Scientist: The target is a bacterial OmpA-like domain-containing protein: MKSSSSKVRIEGHCDERGTREYNLALGEKRANAVSELLQVNGVSSNSITTVSYGEEKPVAYGSNESSWSKNRRAVVKVL

The starting antibody Fv, numbered sequentially along each chain, is: VH: QVQLKESGPGLVAPSQSLSITCTVSGFSLTKAFINWVRQPPGKGLEWLGMITKKGIEVYNSALKSRLSISKDNSKSQVFLKMNSLHTDDTARYYCARSGSFYFDYWGQGTTLTVSS VL: DIQMTQSPASLSASVGETVTITCRASGNVDNFLAWYQQKQGKSPQLLVYYASIRADGVPSRFSGSGSGTQYSLKINSLQPEDFGSYYCQHDNSFPATFGGGTKLEIK

The predicted pose of the binder on its target:
């Protein structure tokens, strides 16, 4: 993928442990980590948008490490 | 290039408030996280809180009732306020940049002494 | 909160020796563990992040390792400029917390 004409959206996510604000901030950090990796690999910062959903969009349910690890993620979408 | 510089009052009486300004250059506050950390003389480092790229504030719960962090992106400034000071708040106060899970640039720090 | 227990608190070693500083977390930090060097009167400087990746400009004699709750910083062939204090830090969750520090003195 060559970054010049594409826009990239990076969505940060957390498991349900902690407050909403806590998880929004942590999701922001996760999205930023992926953004940094993309920029090191040549993607322009102007092509990248980050957003945090915190704990609001789980992909797995359950109060266990198996479910929590799946929710601790950053999702990359090419727009 | 990337620089952070703290500016504060130096000496403050107990029960009063601290206000420290972190002025940054070489990067935009809209692209970085700023953390506040303090270090009492001869002791270790204590994280106080942070403000995200988008302005979300997170505080060390032990100090949350006394702390406020804000920023002005257009002025490249981040502000730390701490109320109800006591002598245990004597420390060197740092602002530090992070964008992920480590602090890559630190200011020189500013010393606060809380004494009558 | 995750507590970082760092050992030893102080260490004296000769130039050319190899030293290891350890850091134990009270909970899993998923390799989001950094090491900082602080020389007297100066601000901390990043040495290692993500447990094992050296920051730009850091000599190869510094190496980090570990996972989960146990991490180490190793300094091979100690040099005179390596004296100072060393801190581990996790940033996997809030609050970020630091180890108590290791004061390294060169004989």
């Amino acid at each position: 993928m060559k970054s010049s004409s594409s826009k990239v959206r990076i969505e940060g996510h957390c498991d349900e442990r902690g407050t909403r604000e806590y998880n929004l901030a942590l999701g922001e950090k996760r999205a930023n980590a992926v953004s940094e990796l993309l920029q090191v690999n040549g993607v322009s910062s102007n092509s990248i948008t980050t957003v945090s959903y915190g704990e609001e969009k789980p992909v797995a349910y359950g109060s266990n490490e198996s479910s929590w690890s799946k929710n601790r993620r950053a999702v990359v979408k090419v727009l | 290039q990337v620089q952070l510089k703290e500016s504060g009052p130096g000496l403050v009486a107990p029960s009063q408030s601290l206000s420290i300004t972190c002025t940054v250059s070489g990067f935009s506050l809209t692209k970085a996280f700023i953390n506040w950390v303090r270090q009492p003389p001869g002791k270790g480092l204590e994280w106080l809180g942070m403000i995200t790229k988008k302005g979300i504030e997170v505080y060390n719960s032990a100090l949350k009732s006394r702390l406020s962090i804000s920023k002005d992106n257009s002025k490249s400034q981040v502000f730390l306020k701490m109320n109800s000071l006591h002598t245990d708040d004597t420390a060197r106060y740092y602002c530090a940049r992070s964008g992920s899970f480590y602090f890559d640039y630190w200011g020189q720090g500013t010393t606060l002494t809380v004494s009558s | 909160d995750i507590q970082m227990t760092q050992s030893p608190a102080s260490l004296s070693a000769s130039v050319g020796e190899t030293v290891t500083i350890t850091c134990r977390a009270s909970g899993n930090v998923d390799n989001f563990l950094a090491w900082y060097q602080q020389k007297q009167g100066k601000s901390p400087q990043l040495l290692v992040y993500y447990a094992s990746i050296r920051a730009d400009g850091v000599p190869s004699r510094f190496s980090g390792s570990g996972s989960g709750t146990q991490y180490s910083l190793k300094i091979n062939s100690l040099q005179p400029e390596d004296f100072g204090s060393y801190y581990c830090q996790h940033d996997n969750s809030f609050p970020a917390t630091f180890g108590g520090g290791t004061k390294l003195e060169i004989k």

Colleague: All structures and outcomes here are computed predictions, untested by experiment.

Scientist: Using H: and L: for the heavy and light chains, and no prefix for the target, what does H:M50W do?

Colleague: It is predicted to weaken binding. The CDR-H2 methionine only grazes K29, and the tryptophan mutant cannot be placed reliably on the target, so contacts offer no explanation. Methionine stays.

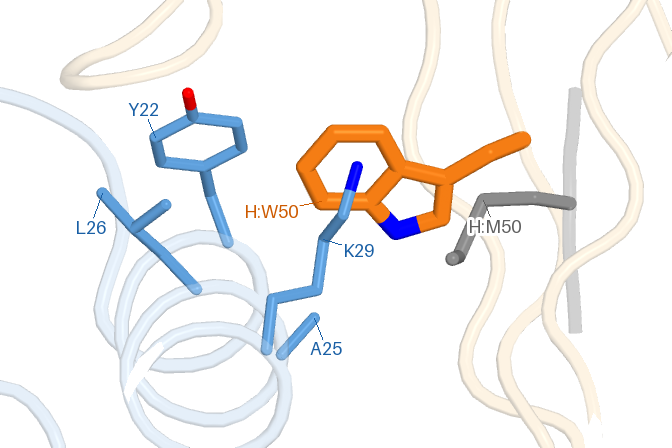
H:M50W beside target Y22, A25, L26 and K29, with the old side chain gray, the new one orange and target residues blue. Here and below, any dashes link polar atoms that lie close in one sampled model; the discussion ignores those that don't recur across predictions.

Scientist: What about L:F94L, in CDR-L3?

Colleague: Predicted binding is about the same. Leucine keeps the backbone hydrogen bond to Y22 and lies against Y22, A25, L26 and K29 as phenylalanine does, suggesting the ring is dispensable. The change is not kept.

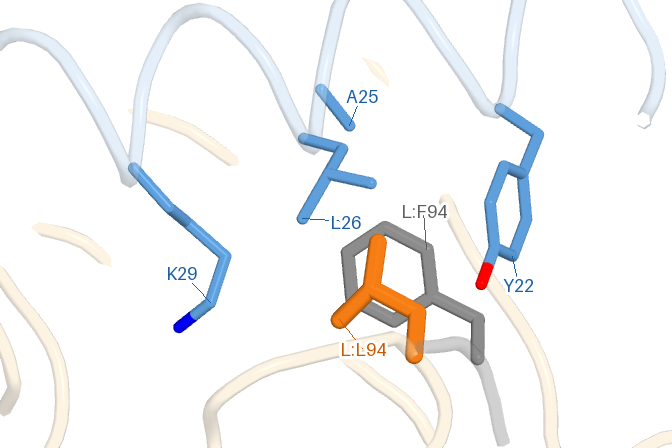
L:F94L with target Y22, A25, L26 and K29.

Scientist: And H:G99S, in CDR-H3?

Colleague: The mutant is expected to bind about as well as the start. Serine retains the backbone hydrogen bond to N32 and adds a hydrogen bond to E36, without evident benefit. Glycine remains.

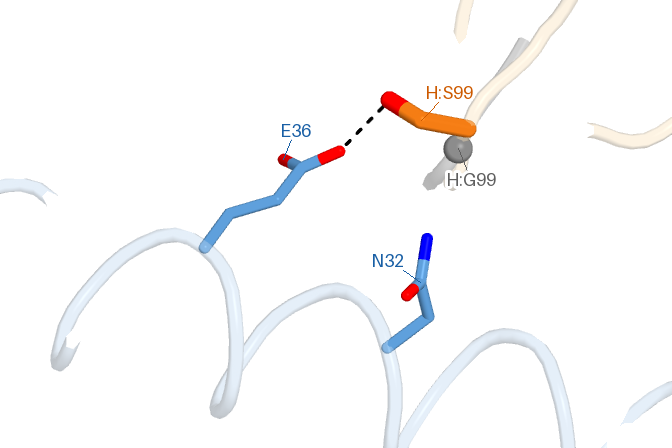
H:G99S with target N32 and E36.

Scientist: How does H:K54H fare?

Colleague: It leaves predicted binding essentially unchanged. In CDR-H2, histidine still touches and hydrogen-bonds E28, but lacks lysine's bond to the T50 backbone. New contacts from H:Y102 and L:Y50 to E36 may compensate. The start is still the best design so far.

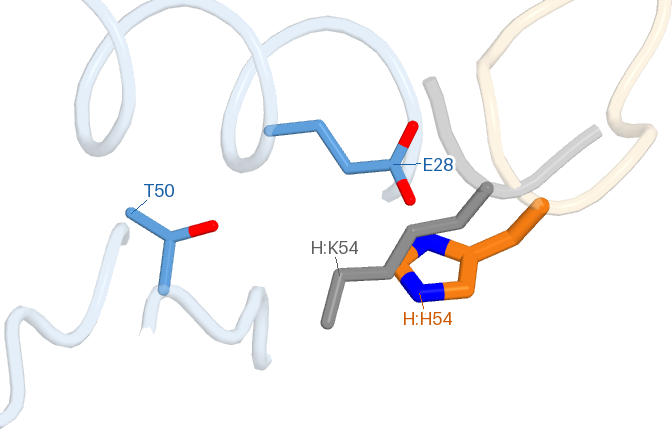
H:K54H with target E28 and T50.

Scientist: What happens with L:F94E?

Colleague: This mutant is a better predicted binder, and the change is kept. Where phenylalanine lies along the helix from Y22 to K29, glutamate contacts G18, T19 and Y22, hydrogen-bonding to both the backbone and side chain of T19. That loop probably suits a carboxylate because it offers hydrogen-bond donors. The pose also shifts: H:W47 meets Y22, while H:T52 lets go of E28.

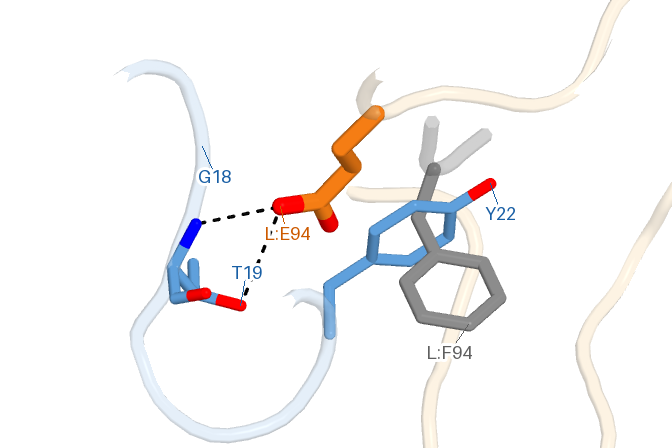
L:F94E with target G18, T19 and Y22, the old binder overlaid on the new pose.

Scientist: What does H:G99L do on that background?

Colleague: Predicted binding is stronger, so leucine carries forward. Its own contact doesn't explain why, being the same backbone bond to N32. Elsewhere, H:V58 gains contact with E21 and H:S100 bonds to the K29 backbone, so leucine may act indirectly, through the shape of CDR-H3.

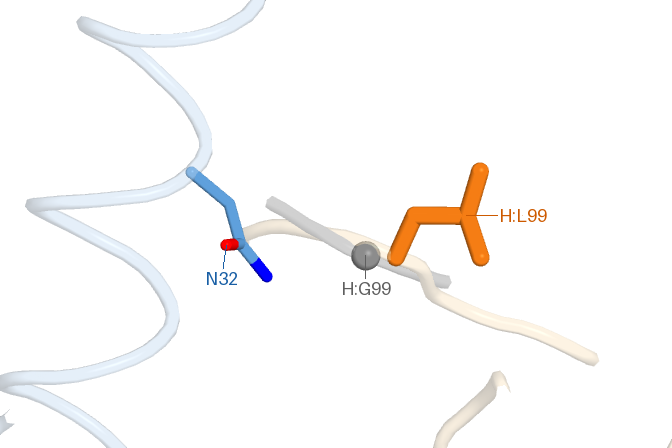
H:G99L with target N32.

Scientist: How about H:I56F together with L:D30Q?

Colleague: The pair is predicted to weaken binding greatly, and both are dropped. In CDR-H2, either side chain touches E21. In CDR-L1, neutral glutamine reduces the salt bridge with R72 to a hydrogen bond, and other light-chain contacts with E65, R30 and Y22 disappear. Losing the charge pair may matter, but the two changes cannot be judged separately.

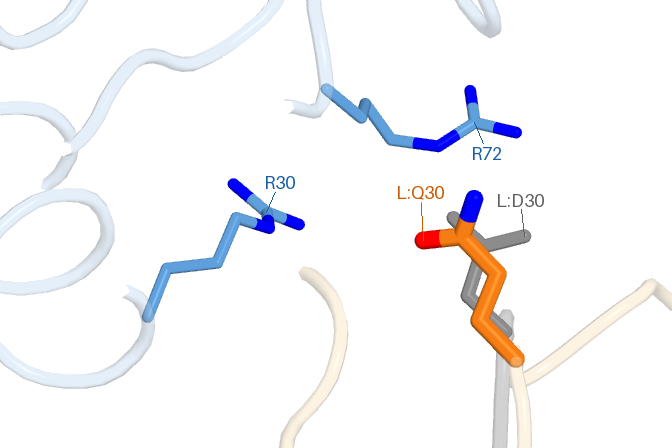
L:D30Q with target R30 and R72.

Scientist: And H:V58F, in CDR-H2?

Colleague: It is expected to give a stronger binder, which becomes the best design so far. Like valine, phenylalanine rests against E21 and Y22, and its ring plausibly covers them more fully. The light chain also adjusts, gaining packing against E65, R72 and A33 while losing contacts with R30 and G18.

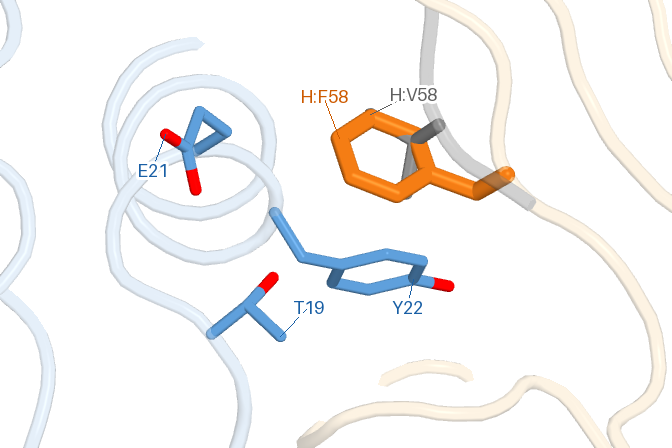
H:V58F with target T19, E21 and Y22.

Scientist: What comes of combining H:I56T, H:S98D, H:F101L and L:I53R?

Colleague: Together they make a better predicted binder, and all four are kept. In CDR-H3, H:D98 forms a salt bridge with K29, which serine hardly reaches, while H:L101 keeps K29 and R30 but gives up L26. In CDR-L2, L:R53 settles against L37, which isoleucine only brushes. H:T56 has no lasting contact in place of a faint one with E21. Pairing an acid with K29 is an attractive explanation, though no change is isolated.

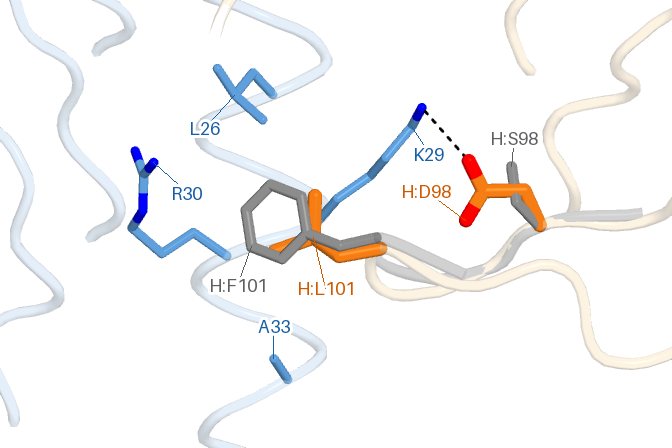
H:F101L and H:S98D with target L26, K29, R30 and A33.

Scientist: What does H:M50W do in this setting?

Colleague: Predicted binding is much weaker, so methionine stays. It now touches Y22, and tryptophan extends that to A25 and K29. However, the hydrogen bonds from L:D91 to Y22 and L:E94 to the T19 side chain are lost. The bulky ring probably crowds its neighbors out of position.

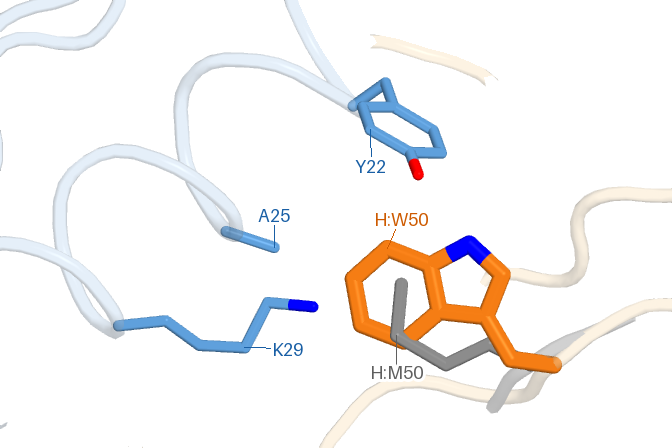
H:M50W with target Y22, A25 and K29.

Scientist: What about L:D30E?

Colleague: The mutant is a poorer predicted binder, and aspartate is retained. Glutamate preserves the R72 salt bridge and even adds packing there, so the contacts don't account for the loss. Perhaps the longer side chain fits less comfortably.

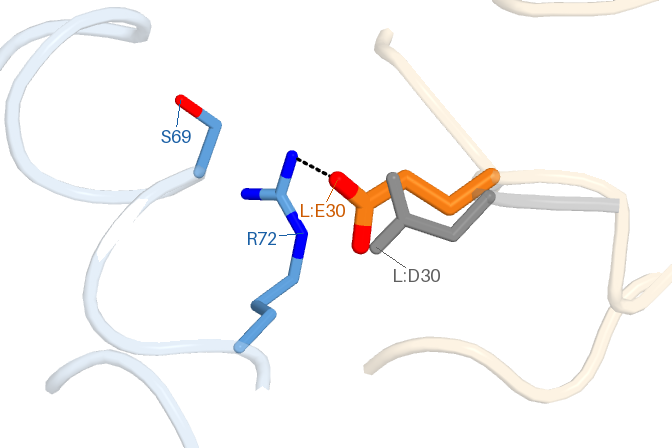
L:D30E with target S69 and R72.

Scientist: And H:F58W?

Colleague: It is predicted to weaken binding sharply. Tryptophan reaches T19 as well as E21 and Y22, but L:D91 loses its bond to Y22 and L:E94 its contact with G18. The site seems to have room for a single ring but not a fused pair. Phenylalanine stays.

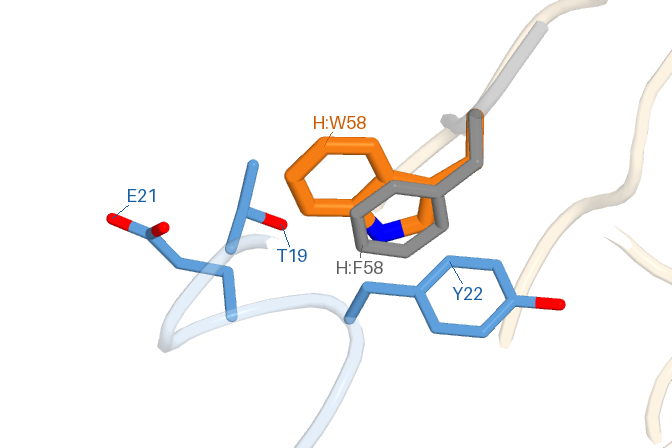
H:F58W with target T19, E21 and Y22.

Scientist: How do H:F33I, H:L101K, L:N28D and L:Y49K do together?

Colleague: This is expected to be a far weaker binder, and none is kept. In CDR-H1, H:I33 holds K29 but loses the ring's contacts with A25 and E28. H:K101 brings positive charge near R30, and L:D28 in CDR-L1 swaps a hydrogen bond to E65 for a meeting of two acids. Framework L:K49 turns a marginal contact with E36 into a salt bridge. Repulsion and lost packing may outweigh that gain, though each change's share is unknown.

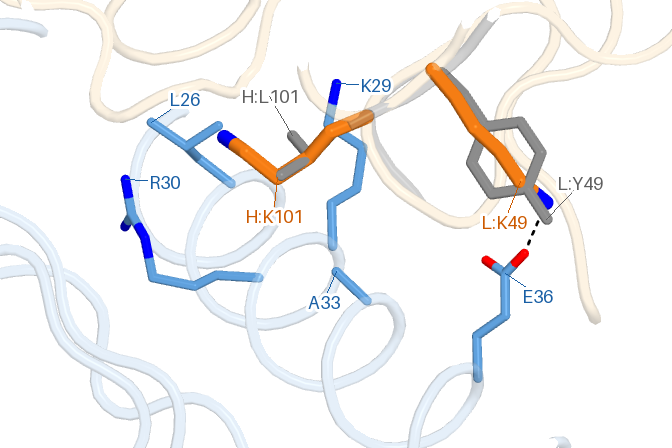
H:L101K and L:Y49K with target L26, K29, R30, A33 and E36.

Scientist: What about H:D98E with L:S93N?

Colleague: They are predicted to strengthen binding, and both carry forward. Glutamate maintains the salt bridge and packing with K29. In CDR-L3, serine only skims R17, Y22 and L26, whereas asparagine hydrogen-bonds to D15 and R17. An amide both donates and accepts, which may suit that mixed-charge loop, but either change could be responsible.

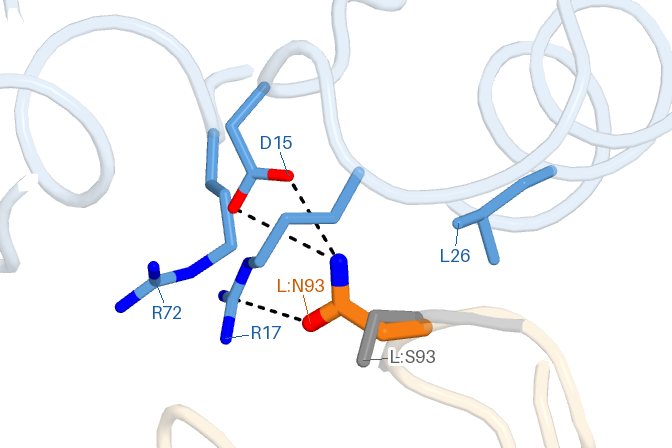
L:S93N with target D15, R17, L26 and R72.

Scientist: And H:L101R?

Colleague: It makes a much poorer predicted binder, so leucine remains. Arginine still lies against K29 and R30, but places its positive charge close to R30, and L:Y50 loses its packing with E36. Repulsion is the likely cause, consistent with the mutant carrying lysine here.

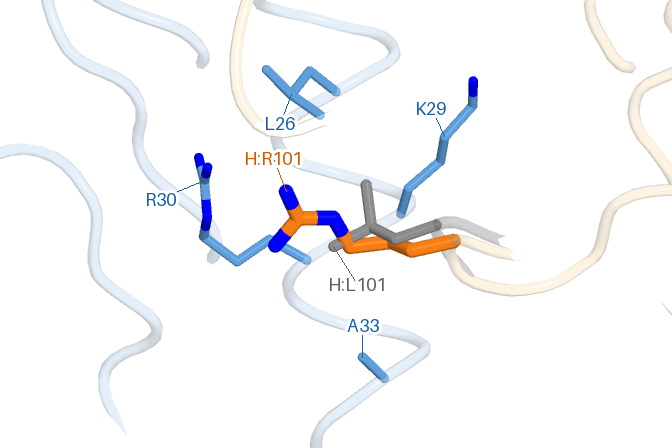
H:L101R with target L26, K29, R30 and A33.

Scientist: Which design is best overall?

Colleague: The one carrying H:I56T, H:V58F, H:S98E, H:G99L, H:F101L, L:I53R, L:S93N and L:F94E. Its interface is confidently modelled, and it is expected to be a far stronger binder than the start: VH: QVQLKESGPGLVAPSQSLSITCTVSGFSLTKAFINWVRQPPGKGLEWLGMITKKGTEFYNSALKSRLSISKDNSKSQVFLKMNSLHTDDTARYYCARELSLYFDYWGQGTTLTVSS VL: DIQMTQSPASLSASVGETVTITCRASGNVDNFLAWYQQKQGKSPQLLVYYASRRADGVPSRFSGSGSGTQYSLKINSLQPEDFGSYYCQHDNNEPATFGGGTKLEIK

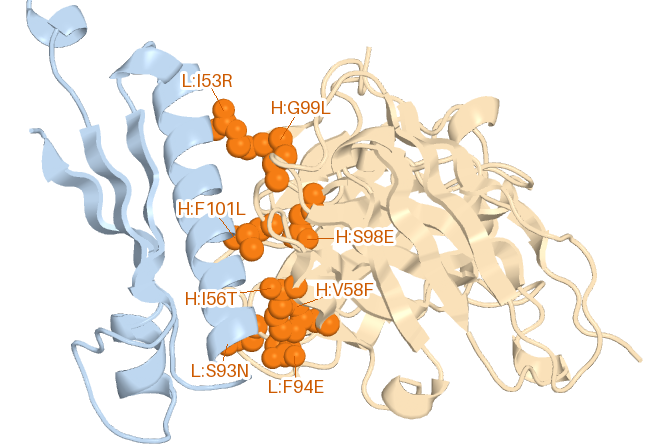
The whole final complex, with the target pale blue, the binder pale orange and side chains that differ from the start as orange spheres.

Scientist: So what does this target want from a binder?

Colleague: The predictions favor nonpolar side chains along its helix: H:F58 and H:M50 at Y22, H:F33 across A25, E28 and K29, and H:L101 against K29 and R30. Leucine is also preferred at H:99, perhaps indirectly.

Around these, they favor matched polar partners. Acids at H:98 and L:91 pair with K29, aspartate at L:30 with R72, and H:K53 with E28. L:E94 and L:N93 hydrogen-bond to the loop holding D15, R17 and T19, while H:S100, H:Y102 and L:Y50 offer hydroxyls to E36.

They disfavor tryptophan at H:50 or H:58, positive charge at H:101, and a longer acid at L:30. Touching more of the target does not appear to pay when existing hydrogen bonds, such as L:D91 to Y22, are lost.